Target, a toxin from Rhodopseudomonas: MARKFRLSEQAEADLNSIWRYIASADVRAANGQIDRLTEAMDLLAEAPLAGRARPEFGAQLRSFFLRGYTIFYVVTPGGIEIARVLHERMDIDPADFS

Starting minibinder, 81 residues: SEEEKKKAFEKLKKEIKENMEEEVKEYLKEIESEDAKEELLKMFEEFVKKIDSFTDEDDSLEEQAQESMLEIFKQGRRLLQ

Here is the predicted structure of the unmutated complex.
């Protein structure tokens, strides 16, 4: 079976927030950023060890940095599940993943 | 401390290279063409050289490594088509 990414409810909300923030000034830029993030998630589903292990934030958690955002995910039998997508300037703590 | 920073930086480089090697091996198992395997291996060798060239004074290692990883994964997917 092909490996796929799946968005948690929180990650879906994260992407919606990113889109809305950028789209207030430039809808094409907002669409482009979401496309880049989801393309990366699609590739990570096929290469899940590419991200760094982040056990300090969660036992199975991995992170992948892309263009000002960090994608946090866990490996699943069918691919990956995206836990959060956070801007690089945000302070990150374990509560972000509860 | 400066010593702890250097150790952490070298550990990060090693982790990046090992993780990437594992993922490239998975593509190589699936690719049938020897020319395609050679192309992917050459890209991986250049990736390793790029990672090795970073020093602990360079704060862009992770960003540049992960951009390079995505390009290699795009190529690996293409070579499987």
């Amino acid at each position: 079976m092909a490996r796929k990414f799946r968005l948690s409810e929180q990650a879906e909300a994260d992407l919606n927030s990113i889109w809305r923030y950028i789209a207030s000034a430039d809808v094409r830029a907002a669409n482009g950023q979401i496309d880049r993030l989801t393309e990366a998630m699609d590739l990570l589903a096929e290469a899940p060890l590419a991200g760094r292990a982040r056990p300090e934030f969660g036992a199975q958690l991995r992170s992948f940095f892309l263009r000002g955002y960090t994608i946090f995910y866990v490996v699943t039998p069918g691919g990956i599940e995206i836990a959060r997508v956070l801007h690089e300037r945000m302070d990150i703590d374990p509560a972000d993943f509860s | 401390s400066e010593e702890e920073k250097k150790k952490a930086f070298e550990k990060l480089k090693k982790e990046i290279k090992e993780n990437m090697e594992e993922e490239v091996k998975e593509y190589l198992k699936e690719i049938e063409s020897e020319d395609a395997k050679e192309e992917l291996l050459k890209m991986f060798e250049e990736f390793v050289k790029k990672i090795d060239s970073f020093t602990d004074e360079d704060d862009s290692l992770e960003e540049q490594a992960q951009e390079s990883m995505l390009e290699i994964f795009k190529q690996g997917r293409r070579l499987l088509q």

The site was built from helices, strands and loops of the target. The binder's third helix lay across a hydrophobic patch formed by target A40, L43, F64 and L66, with target F65 to one side and the acidic E39 and D42 to the other. Its first helix met the target stretch from A47 to R52. Every structure and effect described here was computed, and none was confirmed by experiment.

The first variant replaced N with I at position 19, E with R at 23, Q with R at 66 and L with I at 70. Binder N19 and E23 had hydrogen-bonded to the backbone of target L49, Q66 to that of target F65, and L70 had filled the hydrophobic patch. Predicted binding suffered badly. No reliable pose emerged, so the loss could not be traced to one replacement.

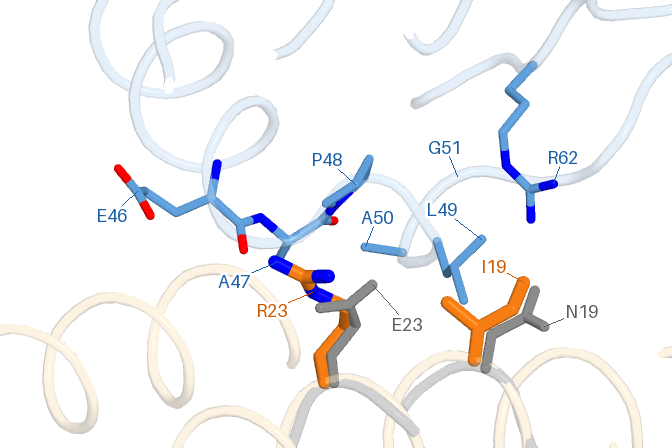
E to R at 23 and N to I at 19, overlaid on the earlier pose near target A47, L49 and A50, with old side chains gray, new ones orange and target residues blue. Each close-up shows one of several predicted models, with close polar atoms joined by dashes; the description keeps to bonds found in a majority of the models.

Next came E to S at position 63, which had rested on target F65, and L to A at 70, in the patch. Introducing them was predicted to lower binding sharply. The placement was again uncertain, though alanine would plausibly leave much of the patch uncovered.

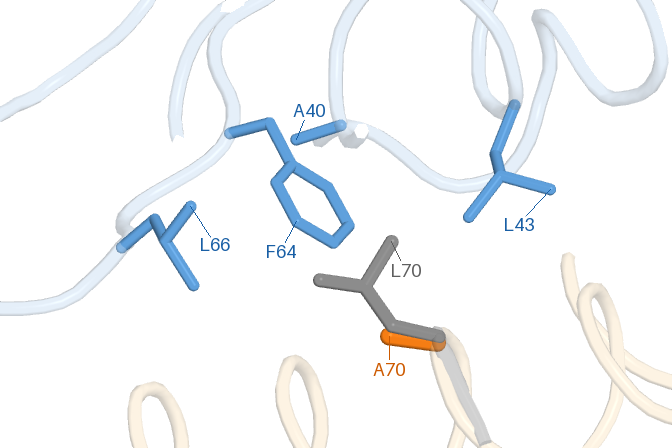
L to A at 70, overlaid on the earlier pose beside target A40, L43, F64 and L66.

Another variant combined E to R at position 23, Q to L at 66, L to K at 70 and R to K at 77. The first three sites had met target L49, F65 and the patch, respectively, and binder R77 had formed a salt bridge with target D42. Modelled binding was weaker than that of the starting design, with no dependable pose. Burying a charged lysine among hydrophobic residues was one possible cost.

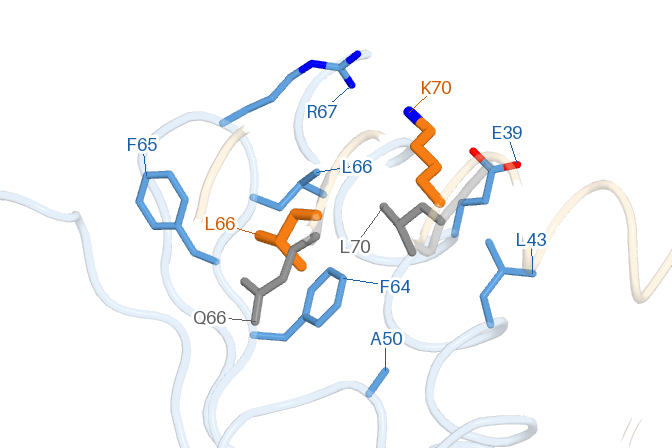
Q to L at 66 and L to K at 70, overlaid on the earlier pose near target L43, F64, F65 and L66.

The starting design then received E to V at position 23, I to V at 51, E to Y at 63 and Q to S at 66. Binder E23 had touched target A47 and L49, E63 and Q66 had met target F65, and I51 had made no lasting contact. The computed interaction gained greatly in strength, and this became the best design so far. Binder V23 nestled against target A47, L49 and A50, a nonpolar surface that probably suited it better than a carboxylate. Binder S66 kept the hydrogen bond to the target F65 backbone, Y63 only grazed the target, and E15 gained a salt bridge to target R52. The four replacements shared the credit.

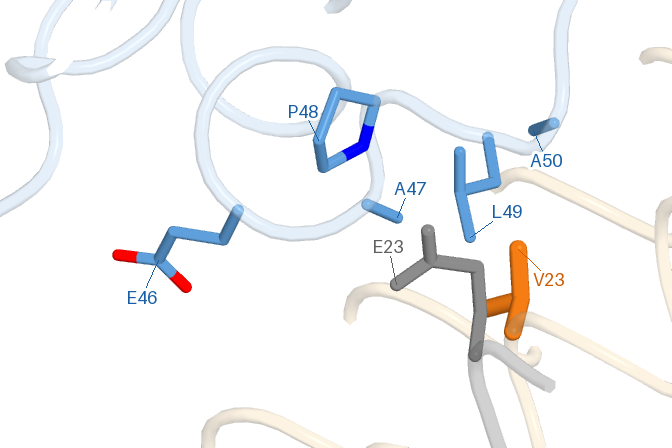
E to V at 23, beside target A47, L49 and A50.

On this new background came I to Y at position 16, previously without steady contact, and E to D at 67, which had paired with target R67. Predicted binding improved, and both were carried forward. Binder D67 kept the salt bridge and Y16 brushed target F65, while Y63 now packed on that residue and hydrogen-bonded to target E88. The benefit may have come indirectly, through better seating of the neighbors.

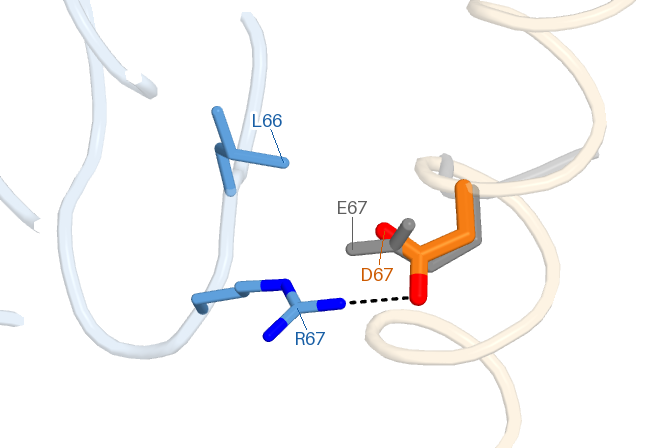
E to D at 67, beside target L66 and R67.

The next replacements were E to Q at position 22, which had grazed target L49, and L to F at 70, which had contacted target A40, F64 and L66. Introducing them lowered the expected binding. Binder Q22 still only grazed its partner, but F70 reached toward target R36 and E39 and lost F64. The ring seemed to fit the patch less well than leucine.

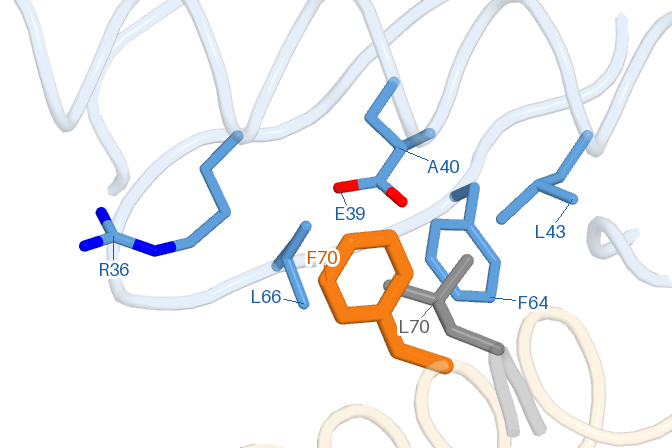
L to F at 70, among target R36, E39, A40, L43, F64 and L66.

One variant carried Y to I at position 16, N to A at 19, Y to L at 27 and Y to E at 63. Binder Y16 and Y27 had touched the target lightly, N19 had bonded to the backbone of target A50 and G51, and Y63 had engaged target F65, R67 and E88. Its modelled binding was weaker than that of the best design so far. The pose shifted, and I16 and L27 made no steady contact. Binder E63 paired with target R67, but A19 had no side chain for hydrogen bonding, which may have loosened the first helix.

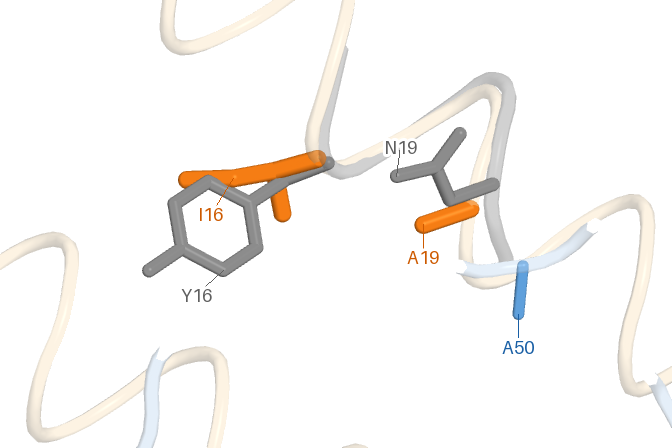
N to A at 19 and Y to I at 16 near target A50, with the old binder overlaid on the new pose.

Then came E to D at position 15, the partner of target R52, and F to L at 73, which had lain against target L43, A47, A50 and F64. The predicted interaction gained strength, making this the best design so far. Binder D15 preserved the salt bridge, L73 touched only target L43 and A47, and M20 now reached target A50. The smaller side chains perhaps let the helices settle more comfortably, though neither was tested alone.

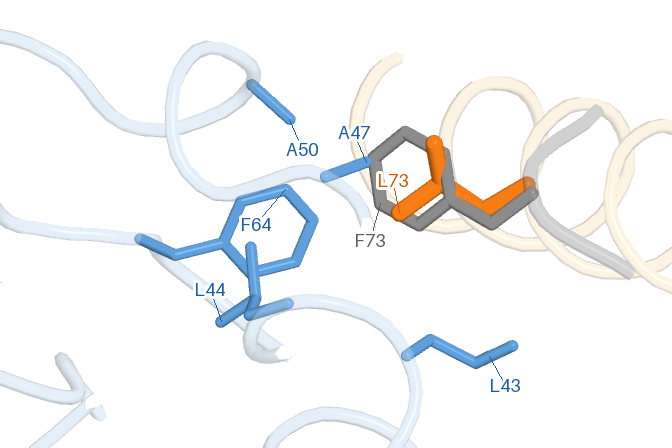
F to L at 73, near target L43, A47, A50 and F64.

The following variant had K to R at position 11, L to V at 12, D to N at 15 and R to L at 77. The first three sites had clustered around target R52, while binder R77 had bonded to both the side chain and backbone of target D42. Computed binding suffered severely. Binder R11 and N15 made no steady contact, V12 hardly reached target R52, and L77 rested on target E46. Losing salt bridges on both helices was the likely cause.

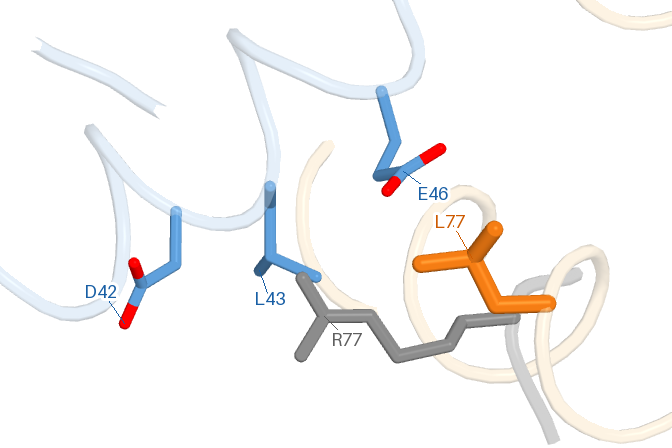
R to L at 77, near target D42, L43 and E46.

E to F at position 62, which had packed on target F65, was paired with R to H at 77, the partner of target D42. Introducing these was predicted to reduce binding greatly. Binder F62 kept its contact, but H77 lay against target E46 instead. Histidine, shorter and mostly uncharged, apparently could not stand in for arginine.

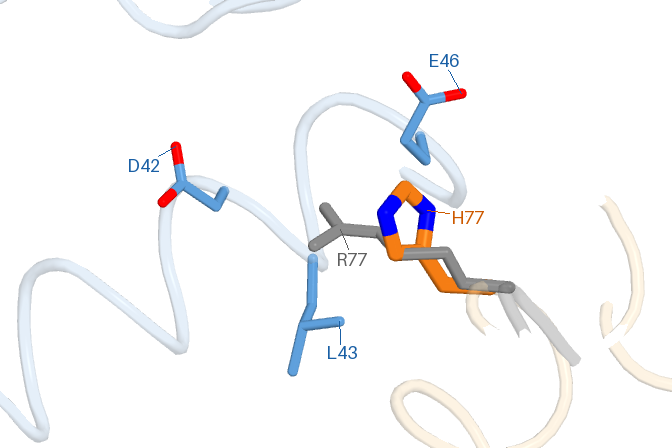
R to H at 77, near target D42, L43 and E46.

Two leucines were replaced together: L to F at position 70, in the patch, and L to A at 73, against target L43 and A47. Expected binding was far weaker than that of the best design so far. Binder F70 lost target F64 and L66, and A73 scarcely reached target L43. Shrinking one side chain evidently did not compensate for enlarging its neighbor.

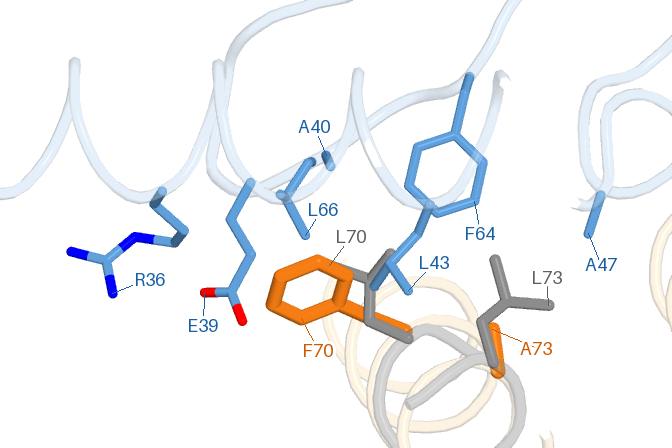
L to F at 70 and L to A at 73, near target A40, L43, A47, F64 and L66.

Next were E to L at position 62, D to E at 67, M to F at 69 and L to W at 73. The old residues had contacted target F65, R67, F64 and the L43–A47 pair, respectively. The modelled interaction lost much of its strength, and no trustworthy pose was found. Crowding by two new aromatic rings was possible, but remained conjecture.

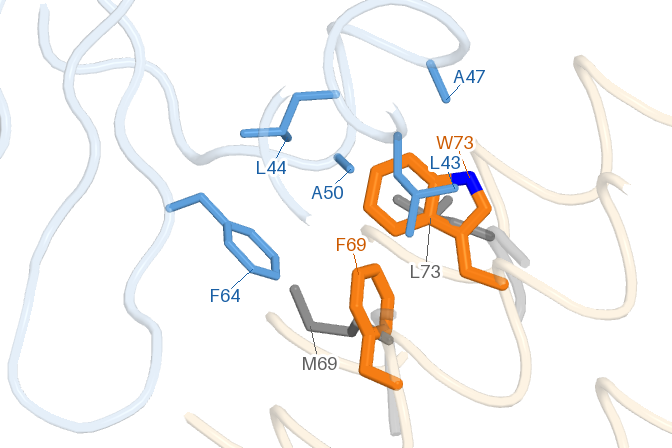
L to W at 73 and M to F at 69, near target L43, A47, A50 and F64.

A further variant made Y to E at position 16, which had brushed target R52 and F65, and L to Y at 70, in the patch. Predicted binding suffered. Binder E16 formed a salt bridge with target R52, but D15 lost its own, so one pairing merely replaced another. Binder Y70 hydrogen-bonded to target E39 yet gave up F64, as phenylalanine had, again suggesting a poor fit for a ring.

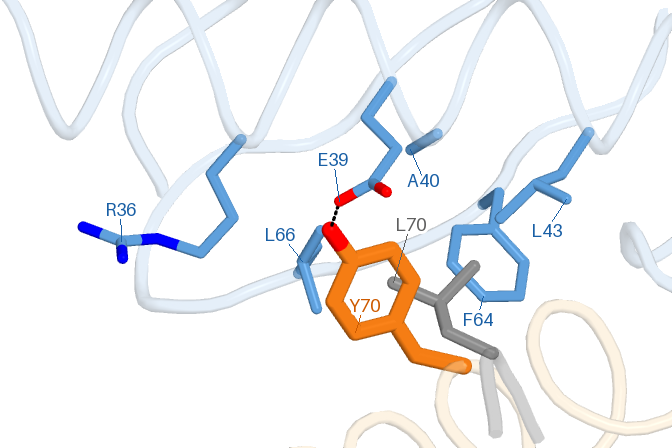
L to Y at 70, among target R36, E39, A40, L43, F64 and L66.

L to E at position 73, beside target L43 and A47, came with R to Y at 77, opposite target D42. Introducing the pair cut computed binding steeply. Binder E73 touched only target L43, and Y77 moved onto target E46. A carboxylate on a nonpolar surface and a broken salt bridge could both have contributed.

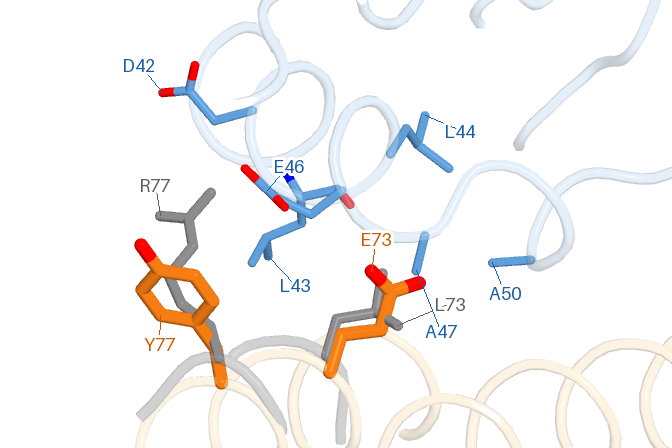
L to E at 73 and R to Y at 77, near target D42, L43, E46 and A47.

The next variant carried Y to D at position 63 and D to A at 67. Binder Y63 had packed on target F65, R67 and G68 and bonded to E88, while binder D67 had paired with target R67. Its predicted binding was on par with that of the best design so far, which was retained. Binder D63 made only glancing contacts and A67 no steady ones. The lost interactions may have been worth little, or the new aspartate near target R67 may have offset them.

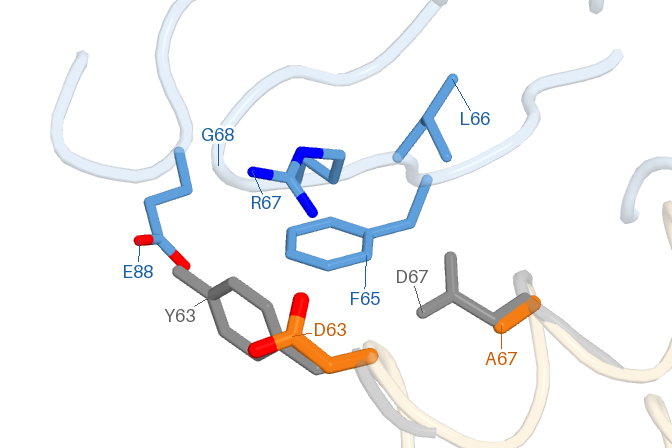
Y to D at 63 and D to A at 67, near target F65, R67, G68 and E88.

Two starting residues were restored by S to Q at position 66, which had touched target F64 and bonded to the F65 backbone, and D to E at 67, the partner of target R67. The expected interaction lost a great deal of strength. Binder E67 kept the salt bridge, but Q66 lost both the hydrogen bond and target F64, and Y63 lost several contacts. Glutamine had made that bond in the starting design, so its length seemed a liability in this more developed interface.

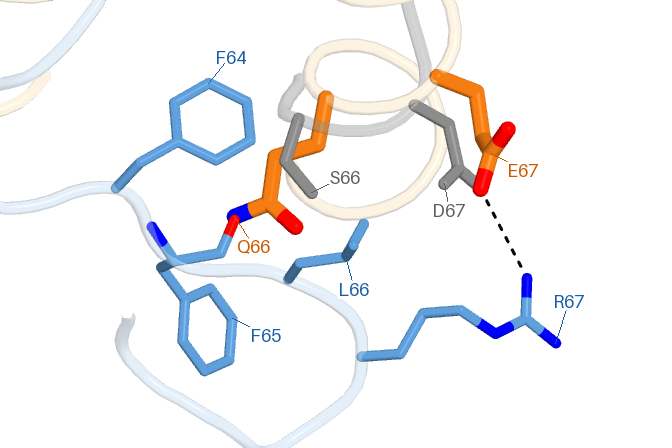
S to Q at 66 and D to E at 67, beside target F64, F65 and R67.

Another variant combined K to G at position 11, E to H at 62, S to R at 66 and R to L at 77. Binder K11 had sat near the like charge of target R52, E62 and S66 against target F65, and R77 against target D42. Modelled binding suffered heavily. The binder adopted a different pose, with H62 and R66 on target L43 and L77 on target L49. Removing polar anchors from both ends of the third helix's contact face probably disturbed its register.

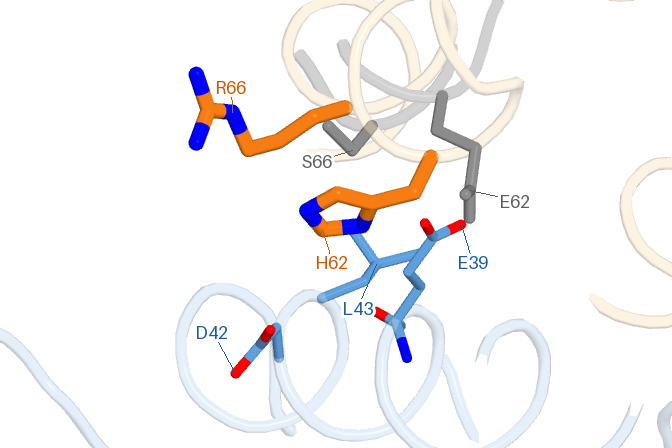
E to H at 62 and S to R at 66 near target E39, D42 and L43, with the old binder overlaid on the new pose.

D to E at position 15, the partner of target R52, was joined by V to R at 23, which had packed on target A47, L49 and A50. Introducing them was predicted to lower binding drastically. Binder R23 bonded to the backbone of target E46 but gave up L49 and A50, and E15 made no steady contact. Since glutamate had reached target R52 in earlier designs, the bulky arginine may have displaced the first helix.

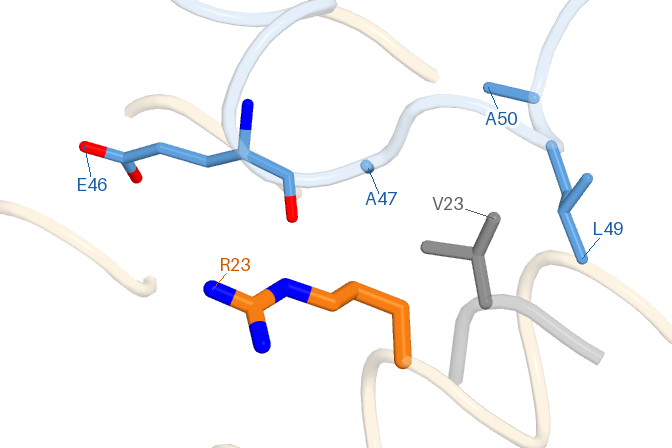
V to R at 23, near target E46, A47, L49 and A50.

Y to W at position 16, which had brushed target R52 and F65, was combined with Y to F at 63, whose hydrogen-bond partner had been target E88. Computed binding was weaker than that of the best design so far. Binder W16 grazed target R52, F63 packed only on target R67, and S66 lost its bond to the target F65 backbone. Because an earlier variant had tolerated losing Y63, the disturbance at S66 or the larger ring at 16 seemed a better explanation than the missing hydroxyl alone.

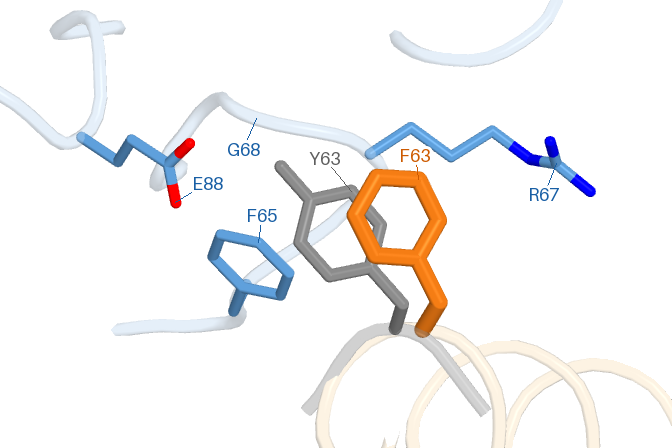
Y to F at 63, near target F65, R67, G68 and E88.

The best design overall was the one that introduced D15 and L73, while retaining Y16, V23, V51, Y63, S66 and D67. It had a confidently modelled interface and was predicted to bind far better than the start.

Final sequence: SEEEKKKAFEKLKKDYKENMEEVVKEYLKEIESEDAKEELLKMFEEFVKKVDSFTDEDDSLEYQASDSMLEILKQGRRLLQ

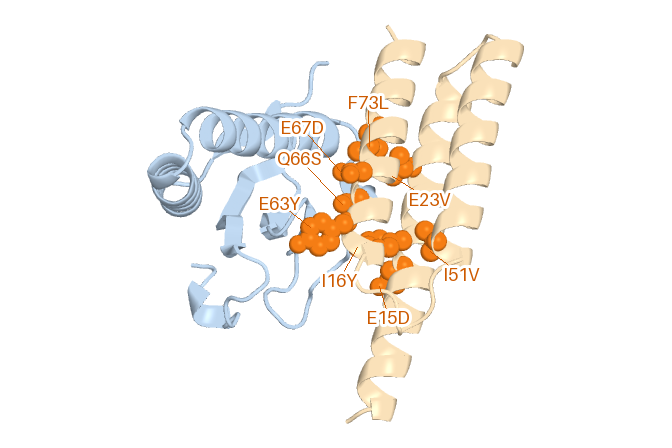
The final complex, with the target pale blue, the binder pale orange and side chains that differ from the start as orange spheres.

For this target, the predictions favored a compact aliphatic center: leucine at binder position 70 against target A40, F64 and L66, leucine at 73 against target L43 and A47, and valine at 23 against target A47, L49 and A50. Around it they favored serine at 66 and asparagine at 19 bonding to the target backbone, aspartate at 15 facing target R52, and arginine at 77 facing target D42. The binder's K74, never varied, also paired with target E39. Positions 63 and 67 appeared more forgiving.

The predictions disfavored rings at 70, charge or alanine at 70 and 73, long side chains at 23 and 66, and any tested replacement of R77. Since replacements always came in groups, these preferences were inferences from recurring patterns. Together they pointed to modestly sized hydrophobic side chains held between well-placed polar anchors.